# Mutating an antibody Fv against TfoX

The target was competence protein TfoX from Anaerolineales.

Target sequence (residues carry no prefix): MAFLCSNMADSEPNSLLELGPKSTVWLADIGIQTHRELEEMGIVPAYCLLKAQGYPVSLNLLYALYGALHGIPWNKVPPEVKEQLQAEVEGFHFG

Starting Fv (heavy chain H: and light chain L:, each numbered sequentially): VH: QVQLQQSGAELVRPGTSVKISCKASGYSFSLPYAGWVKQRPGHGLEWIGDIFPFKGKTNYNEKFKGKATLTADTSSSTAYMQLSSLTSEDSAVYFCATVAATSQYWGQGTTLTVSS VL: DIQMTQSSSSFSVSLGDRTTITCKASEDIKNKLAWFQQKPGNAPRLLISGTSLLQTGVPSRFSGSGSGKDYTLSITSLQTEDVATYYCQQYYTLPVTFGGGTKLEIK

Modelled complex:
């Protein structure tokens, strides 16, 4: 897990603290730069938008997006949440 | 509340072109996806294609290649579909759709009538 | 292209009854199957995706099932607001394709 190197920004409730630099660039490519924007778009739609555009996403990214909204590292996401997120991705549908 | 507002009904002549717009509002980011669907009375639904506006990636149903051109303007959160070389077969209601959070959002539809 | 067939174009059902609408794909679509409801003058409404994933705000009397090529939408305890046309859609492979629709009427 990447170190939370933004200790000076610990009071920034809208930052995406649990994401690495590559994921941050990818999210910017779909218009997501803040915690609020990711929350509004939703974890599963954001993941699926990246996947549909050919980014080399992994399930660890899916869990990292959840962690970014909930303030936990991706590898600390509970197993039942991982299963739920995977099921939502499997059932996700663009229009 | 996420909303998609489409441009108004069009009455046009064969052989011309039309551009239908689909503007998103109600969230803080620009429209991330627009899918386009055609519905003729009694003919059900046909998928035309989609666009991912930020990088401009498009997918087209082969049936609509050369007929439809999908574009977007991220600064205005608007997707566009241009239909060219119009014939009576293009008379239909056209819908745009997107996704956000756990929901799918659809525009109200744009009726196109191609009449000589 | 994957063809989606809804063998019944319309049928009538009594209020409060259970009904099913079927959809057949021309090849295995790996459960990438959606159901839409459309009322006259309105856009389609997504009810179910991934064969059985009920969308937010859709009543629990709607359910979906199936696998491979054969899929079913079930409506229990039919209500007057369920009068609509129902479309299946596969999104397994491009182009996305829809069934012809099944119009549901109340007797």
């Amino acid at each position: 897990m990447a170190f939370l190197c933004s200790n000076m920004a610990d009071s920034e409730p809208n930052s995406l603290l649990e994401l690495g630099p590559k994921s941050t660039v990818w999210l910017a490519d779909i218009g997501i730069q803040t915690h609020r924007e990711l929350e509004e778009m939703g974890i599963v739609p954001a993941y699926c938008l990246l996947k549909a555009q050919g980014y080399p996403v992994s399930l660890n990214l899916l869990y990292a997006l959840y962690g970014a909204l909930h303030g936990i590292p991706w590898n600390k996401v509970p197993p039942e949440v991982k299963e739920q997120l995977q099921a939502e991705v499997e059932g996700f549908h663009f229009g | 509340q996420v909303q998609l507002q489409q441009s108004g009904a069009e009455l046009v002549r064969p052989g011309t072109s039309v551009k239908i717009s689909c503007k998103a509002s109600g969230y803080s980011f620009s429209l991330p996806y627009a899918g386009w669907v055609k519905q003729r009375p009694g003919h059900g639904l046909e998928w035309i294609g989609d666009i991912f506006p930020f990088k401009g990636k498009t997918n087209y149903n082969e049936k609509f290649k050369g007929k439809a051109t999908l574009t977007a303007d991220t600064s205005s959160s608007t997707a566009y579909m241009q239909l060219s070389s119009l014939t009576s077969e293009d008379s239909a209601v056209y819908f745009c759709a997107t996704v956000a959070a756990t929901s799918q959002y659809w525009g109200q539809g744009t009726t196109l009538t191609v009449s000589s | 292209d994957i063809q989606m067939t809804q063998s019944s174009s319309s049928f009538s059902v009594s209020l409060g009854d259970r009904t099913t609408i079927t959809c057949k794909a021309s090849e295995d679509i790996k459960n990438k199957l959606a159901w839409f409801q459309q009322k006259p003058g309105n856009a389609p409404r997504l009810l179910i995706s991934g064969t059985s994933l009920l969308q937010t705000g859709v009543p629990s009397r709607f359910s979906g099932s199936g696998s491979g090529k054969d899929y079913t939408l079930s409506i229990t305890s039919l209500q007057t607001e369920d009068v609509a046309t129902y479309y299946c859609q596969q999104y397994y492979t491009l182009p996305v394709t829809f069934g012809g629709g099944t119009k549901l009427e109340i007797k």

All structures and effects below were predicted by computation, and none was measured experimentally.

## H:S28T, H:A101K and H:Q104R

The predicted effect of H:S28T, H:A101K and H:Q104R was positive, and this variant replaced the starting Fv as the template. H:Thr28 and H:Lys101 kept their predecessors' hydrogen bonds and added packing against Glu40. H:Arg104 retained a bond to the His93 backbone, gave up one to Phe94, and lay against Phe92 and Gly95. The larger side chains probably covered more surface, though their contributions could not be separated.

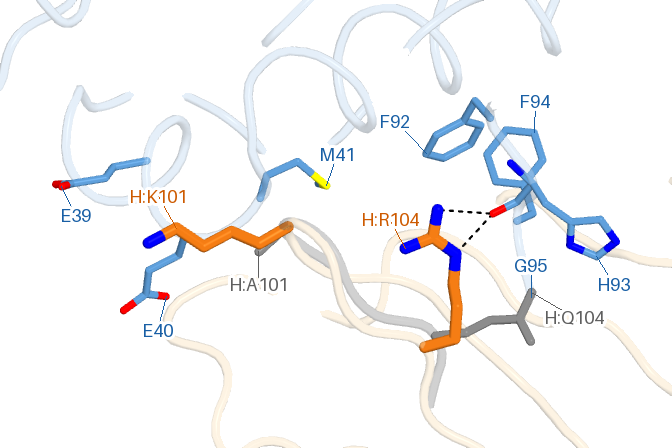
H:A101K and H:Q104R near Glu40, Met41 and Phe92 to Gly95, with old side chains gray, new ones orange and target residues blue. Dashes in these pictures mark polar contacts in a single prediction; the text follows the consensus of the predictions, so the two can differ.

## H:Y27L, H:F52H and H:R104K

Together, H:Y27L, H:F52H and H:R104K had a strongly negative predicted effect. H:Phe52 had touched Leu49, Ala52, Gln53 and Phe94, whereas the more polar histidine reached only Gln53, suggesting a costly loss of hydrophobic contact. H:Lys104 engaged only His93, and H:Leu27 lost the tyrosine's marginal contact with Glu40.

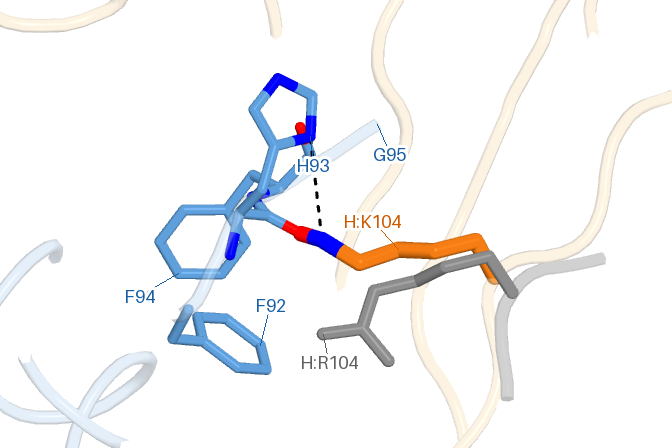
H:R104K beside Phe92, His93, Phe94 and Gly95.

## H:F54K, L:G50A and L:Q89R

For H:F54K, L:G50A and L:Q89R, the predicted effect was strongly negative. H:Lys54 stayed against Asp29 and Ile30 but lost Gly31, while L:Ala50 only grazed the target. L:Arg89 bonded to the Gly95 backbone instead of holding His93, and H:Arg104 left Phe92 and Gly95. Two arginines may have crowded the target's C-terminal tail.

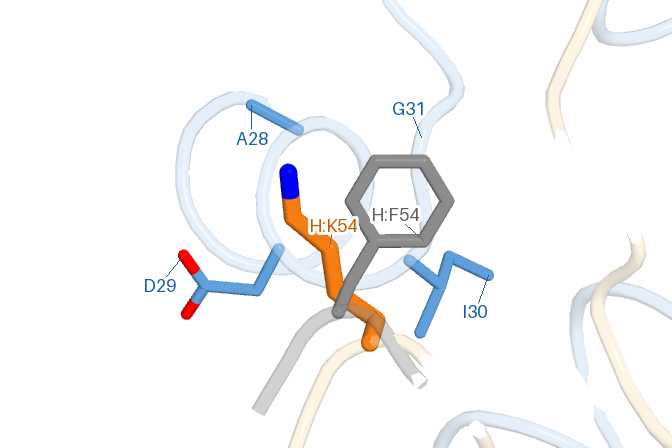
H:F54K beside Asp29, Ile30 and Gly31.

## H:F54N and H:R104E

Pairing H:F54N with H:R104E gave a positive predicted effect, and both entered the template. H:Asn54 lost contact with Gly31 but gained a hydrogen bond to the Ile30 backbone, a natural partner for a small amide. H:Glu104 exchanged the arginine's contacts for bonds to the His93 side chain and Gly95 backbone. These polar contacts may have outweighed the lost packing.

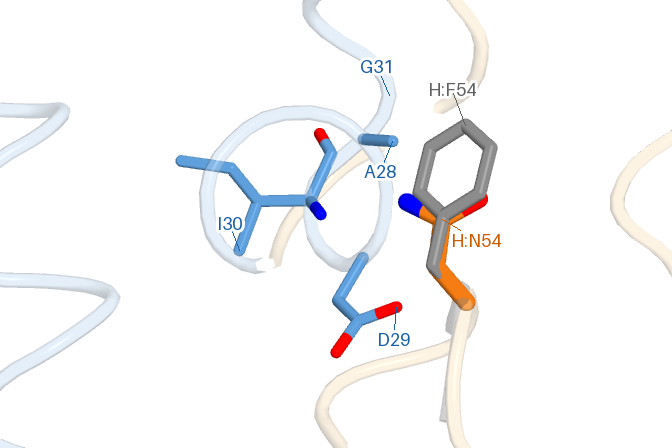
H:F54N beside Asp29, Ile30 and Gly31.

## H:E104T and L:A34Q

A strongly negative predicted effect followed from H:E104T and L:A34Q. H:Thr104 lost both of the glutamate's hydrogen bonds, probably because it was too short. L:Gln34 sat more fully against His93 than alanine had, apparently without compensating.

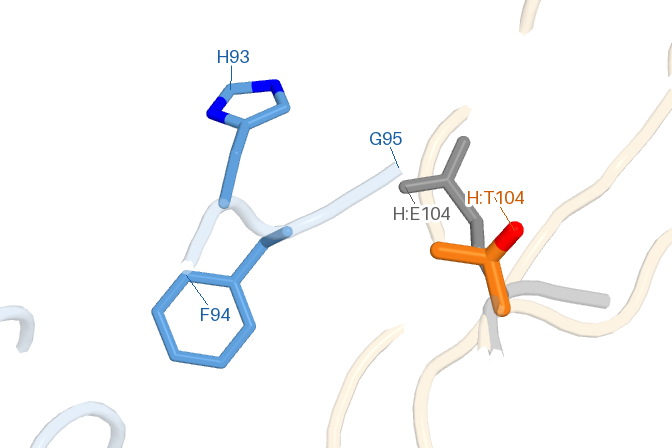
H:E104T beside His93, Phe94 and Gly95.

## H:P32W, H:Y33R and H:F52L

The predicted effect of H:P32W, H:Y33R and H:F52L was strongly negative. The variant could not be placed reliably on the target, so its contacts were unknown. All three original residues had touched Leu49, and adding bulk and charge around that hydrophobic patch plausibly spoiled the fit.

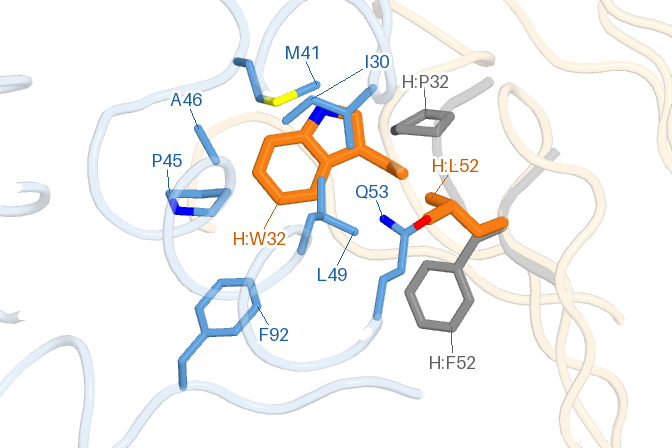
H:P32W and H:F52L laid onto the template's pose, near Met41, Leu49 and Gln53.

## H:T102K and L:Y91G

With H:T102K and L:Y91G, the predicted effect was strongly negative. Removing the L:Tyr91 ring left little contact between that position and His93, and neither residue at H:102 engaged the target steadily. Lost packing was one possible cause, but the added charge could not be excluded.

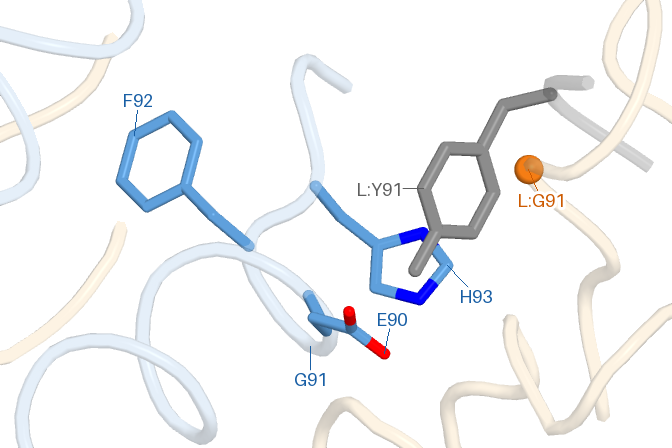
L:Y91G beside target residues Glu90 to His93.

## H:Y27G and L:S49N

Combining H:Y27G and L:S49N had a negative predicted effect. L:Asn49 kept the serine's bond to the target's Gly91 backbone and added contact with His93. Position H:27 only brushed Glu40 before and after, but nearby H:Phe29 lost Ile32 and Glu37, so the tyrosine may have supported its own loop.

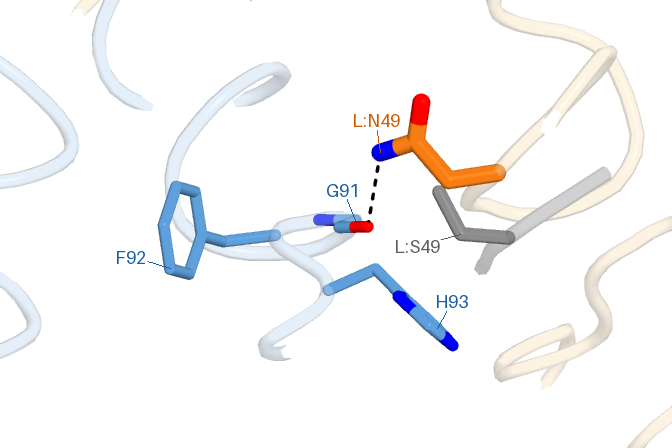
L:S49N beside target Gly91, Phe92 and His93.

## H:E104R, L:Y91G and L:V96Y

The mutations H:E104R, L:Y91G and L:V96Y had a positive predicted effect and were carried into the template. L:Val96 had made no lasting contact, but L:Tyr96 rested on Phe94 and Gly95, and H:Trp47 also reached Gly95. H:Arg104 replaced the glutamate's bonds with packing on His93 and a bond to its backbone. L:Y91G again removed most of that position's contact with His93. The new ring at L:96 may have compensated, or used the vacated space.

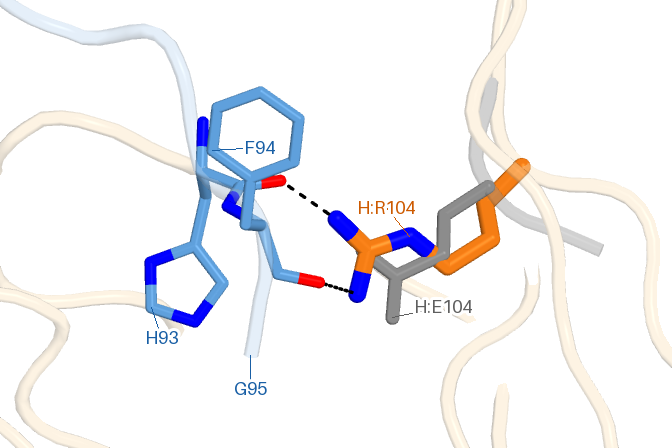
H:E104R beside His93, Phe94 and Gly95.

## H:F29Y and H:P32H

For H:F29Y with H:P32H, the predicted effect was negative. H:Phe29 had nestled among Ile32, Glu37, Glu40 and Met41, while tyrosine kept only Met41, perhaps because its hydroxyl did not fit. H:His32 preserved the proline's contacts with Met41 and Leu49, though it set a polar ring against nonpolar side chains.

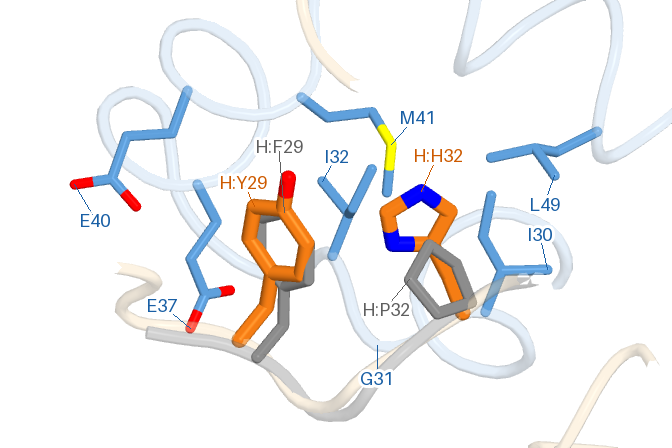
H:F29Y and H:P32H near Ile32, Glu37, Glu40, Met41 and Leu49.

## H:K57M and H:K101H

The predicted effect of H:K57M and H:K101H was roughly neutral, and the template stayed unchanged. H:Met57 traded a bond to the Ala52 backbone for packing on Gln53. H:His101 bonded backbone to backbone with Met41 in place of the lysine's contacts with Glu39 and Gly42. The exchanges seemed to balance.

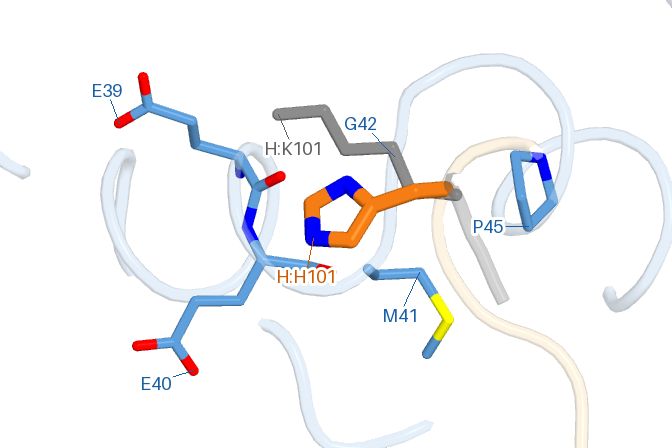
H:K101H beside Glu39, Glu40, Met41 and Gly42.

## H:Y33F, H:F52I and L:G50T

Introducing H:Y33F, H:F52I and L:G50T produced a strongly negative predicted effect. H:Phe33 retained Leu49 and Phe94, and L:Thr50 still bonded to the target's Gly91. H:Ile52, however, lost Ala52 and Phe94, while H:Pro32 and H:Val99 came away from Leu49. A branched side chain was probably a poor substitute for the flat ring.

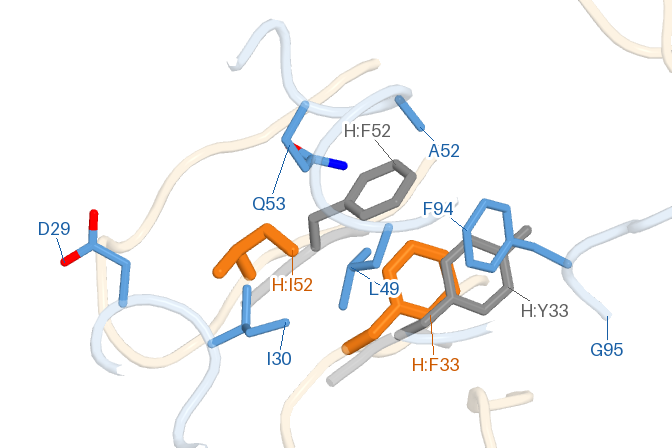
H:F52I and H:Y33F near Leu49, Ala52, Gln53 and Phe94.

## H:K101Y, L:K32R and L:G91D

The variant carrying H:K101Y, L:K32R and L:G91D showed a negative predicted effect. H:Tyr101 shifted from Glu39 and Gly42 to Glu40 and Met41, and L:Asp91 added packing on His93. L:Arg32 bonded to the Glu90 and Phe92 backbones but lacked the lysine's salt bridge with Glu90. Poorer charge pairing at both acidic sites may have been responsible.

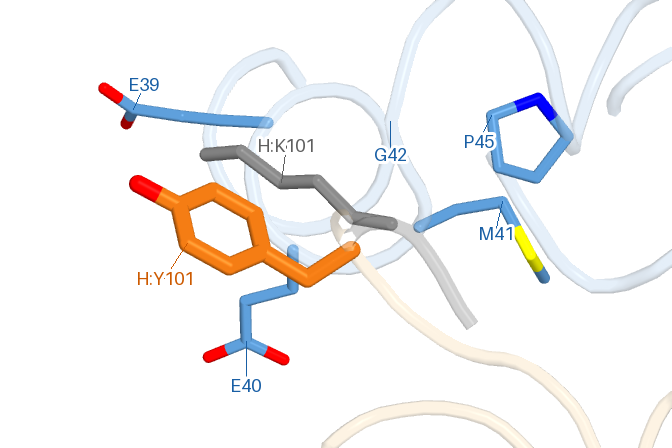
H:K101Y beside Glu39, Glu40, Met41 and Gly42.

## H:K101V and L:S49N

The predicted effect was strongly negative for H:K101V with L:S49N. H:Val101 replaced the lysine's contacts with only a backbone bond to Met41. L:Asn49 turned from the target's Gly91 to Phe92 and His93. Elsewhere, the salt bridge from L:Lys32 to Glu90 disappeared, H:Phe29 lost Ile32 and H:Tyr33 lost Leu49, suggesting a wider shift in the fit.

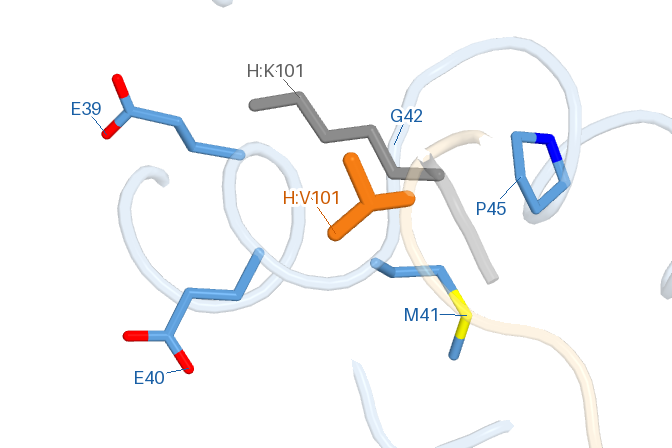
H:K101V beside Glu39, Glu40, Met41 and Gly42.

## H:F52W and L:G91Y

H:F52W and L:G91Y together had a strongly negative predicted effect. Despite its size, H:Trp52 lost Leu49 and Phe94, keeping only Ala52 and Gln53. L:Tyr91 regained His93 and bonded to the target's Gly91 backbone, but H:Trp47 left Gly95. Either new ring may have been too bulky in this setting.

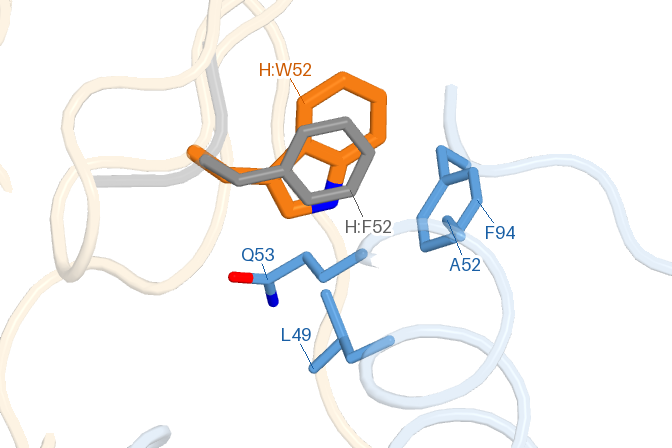
H:F52W beside Leu49, Ala52, Gln53 and Phe94.

## What the target wanted from a binder

The best design carried H:S28T, H:F54N, H:A101K, H:Q104R, L:Y91G and L:V96Y. Their combined predicted effect was strongly positive relative to the start, and the interface was modelled with confidence.

Its sequence: VH: QVQLQQSGAELVRPGTSVKISCKASGYTFSLPYAGWVKQRPGHGLEWIGDIFPNKGKTNYNEKFKGKATLTADTSSSTAYMQLSSLTSEDSAVYFCATVAKTSRYWGQGTTLTVSS VL: DIQMTQSSSSFSVSLGDRTTITCKASEDIKNKLAWFQQKPGNAPRLLISGTSLLQTGVPSRFSGSGSGKDYTLSITSLQTEDVATYYCQQGYTLPYTFGGGTKLEIK

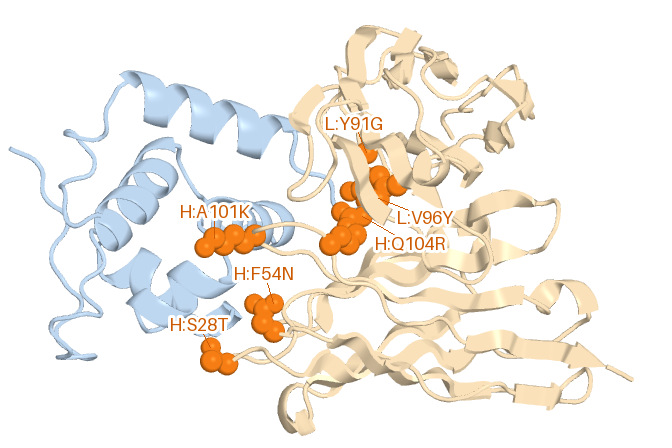
The whole complex, with the target pale blue, the binder pale orange and side chains that differ from the start as orange spheres.

Because mutations always came in groups, preferences at single positions remained inferences. On the hydrophobic surface formed by Ile32, Met41, Leu49 and Phe94, the predictions favored keeping H:Phe29, H:Pro32, H:Tyr33 and H:Phe52, alongside the never-mutated H:Val99. Every variant that replaced H:Phe52, whether with histidine, leucine, isoleucine or tryptophan, fared much worse.

Along the target's tail, they favored a long, hydrogen-bonding arginine or glutamate at H:104, L:Gln89 against His93, a small L:Ser49 beside Gly91, and aromatic L:Tyr96 paired with L:Gly91. At the edges they favored polar residues: H:Thr28 at Glu40, H:Asn54 by Asp29 and Ile30, H:Lys101 near Glu39, and L:Lys32 opposite Glu90.

The changes to avoid, according to the predictions, were added bulk or polarity in the hydrophobic patch, short branched residues at H:101 or H:104, asparagine at L:49, and removal of H:Tyr27, even though it hardly met the target.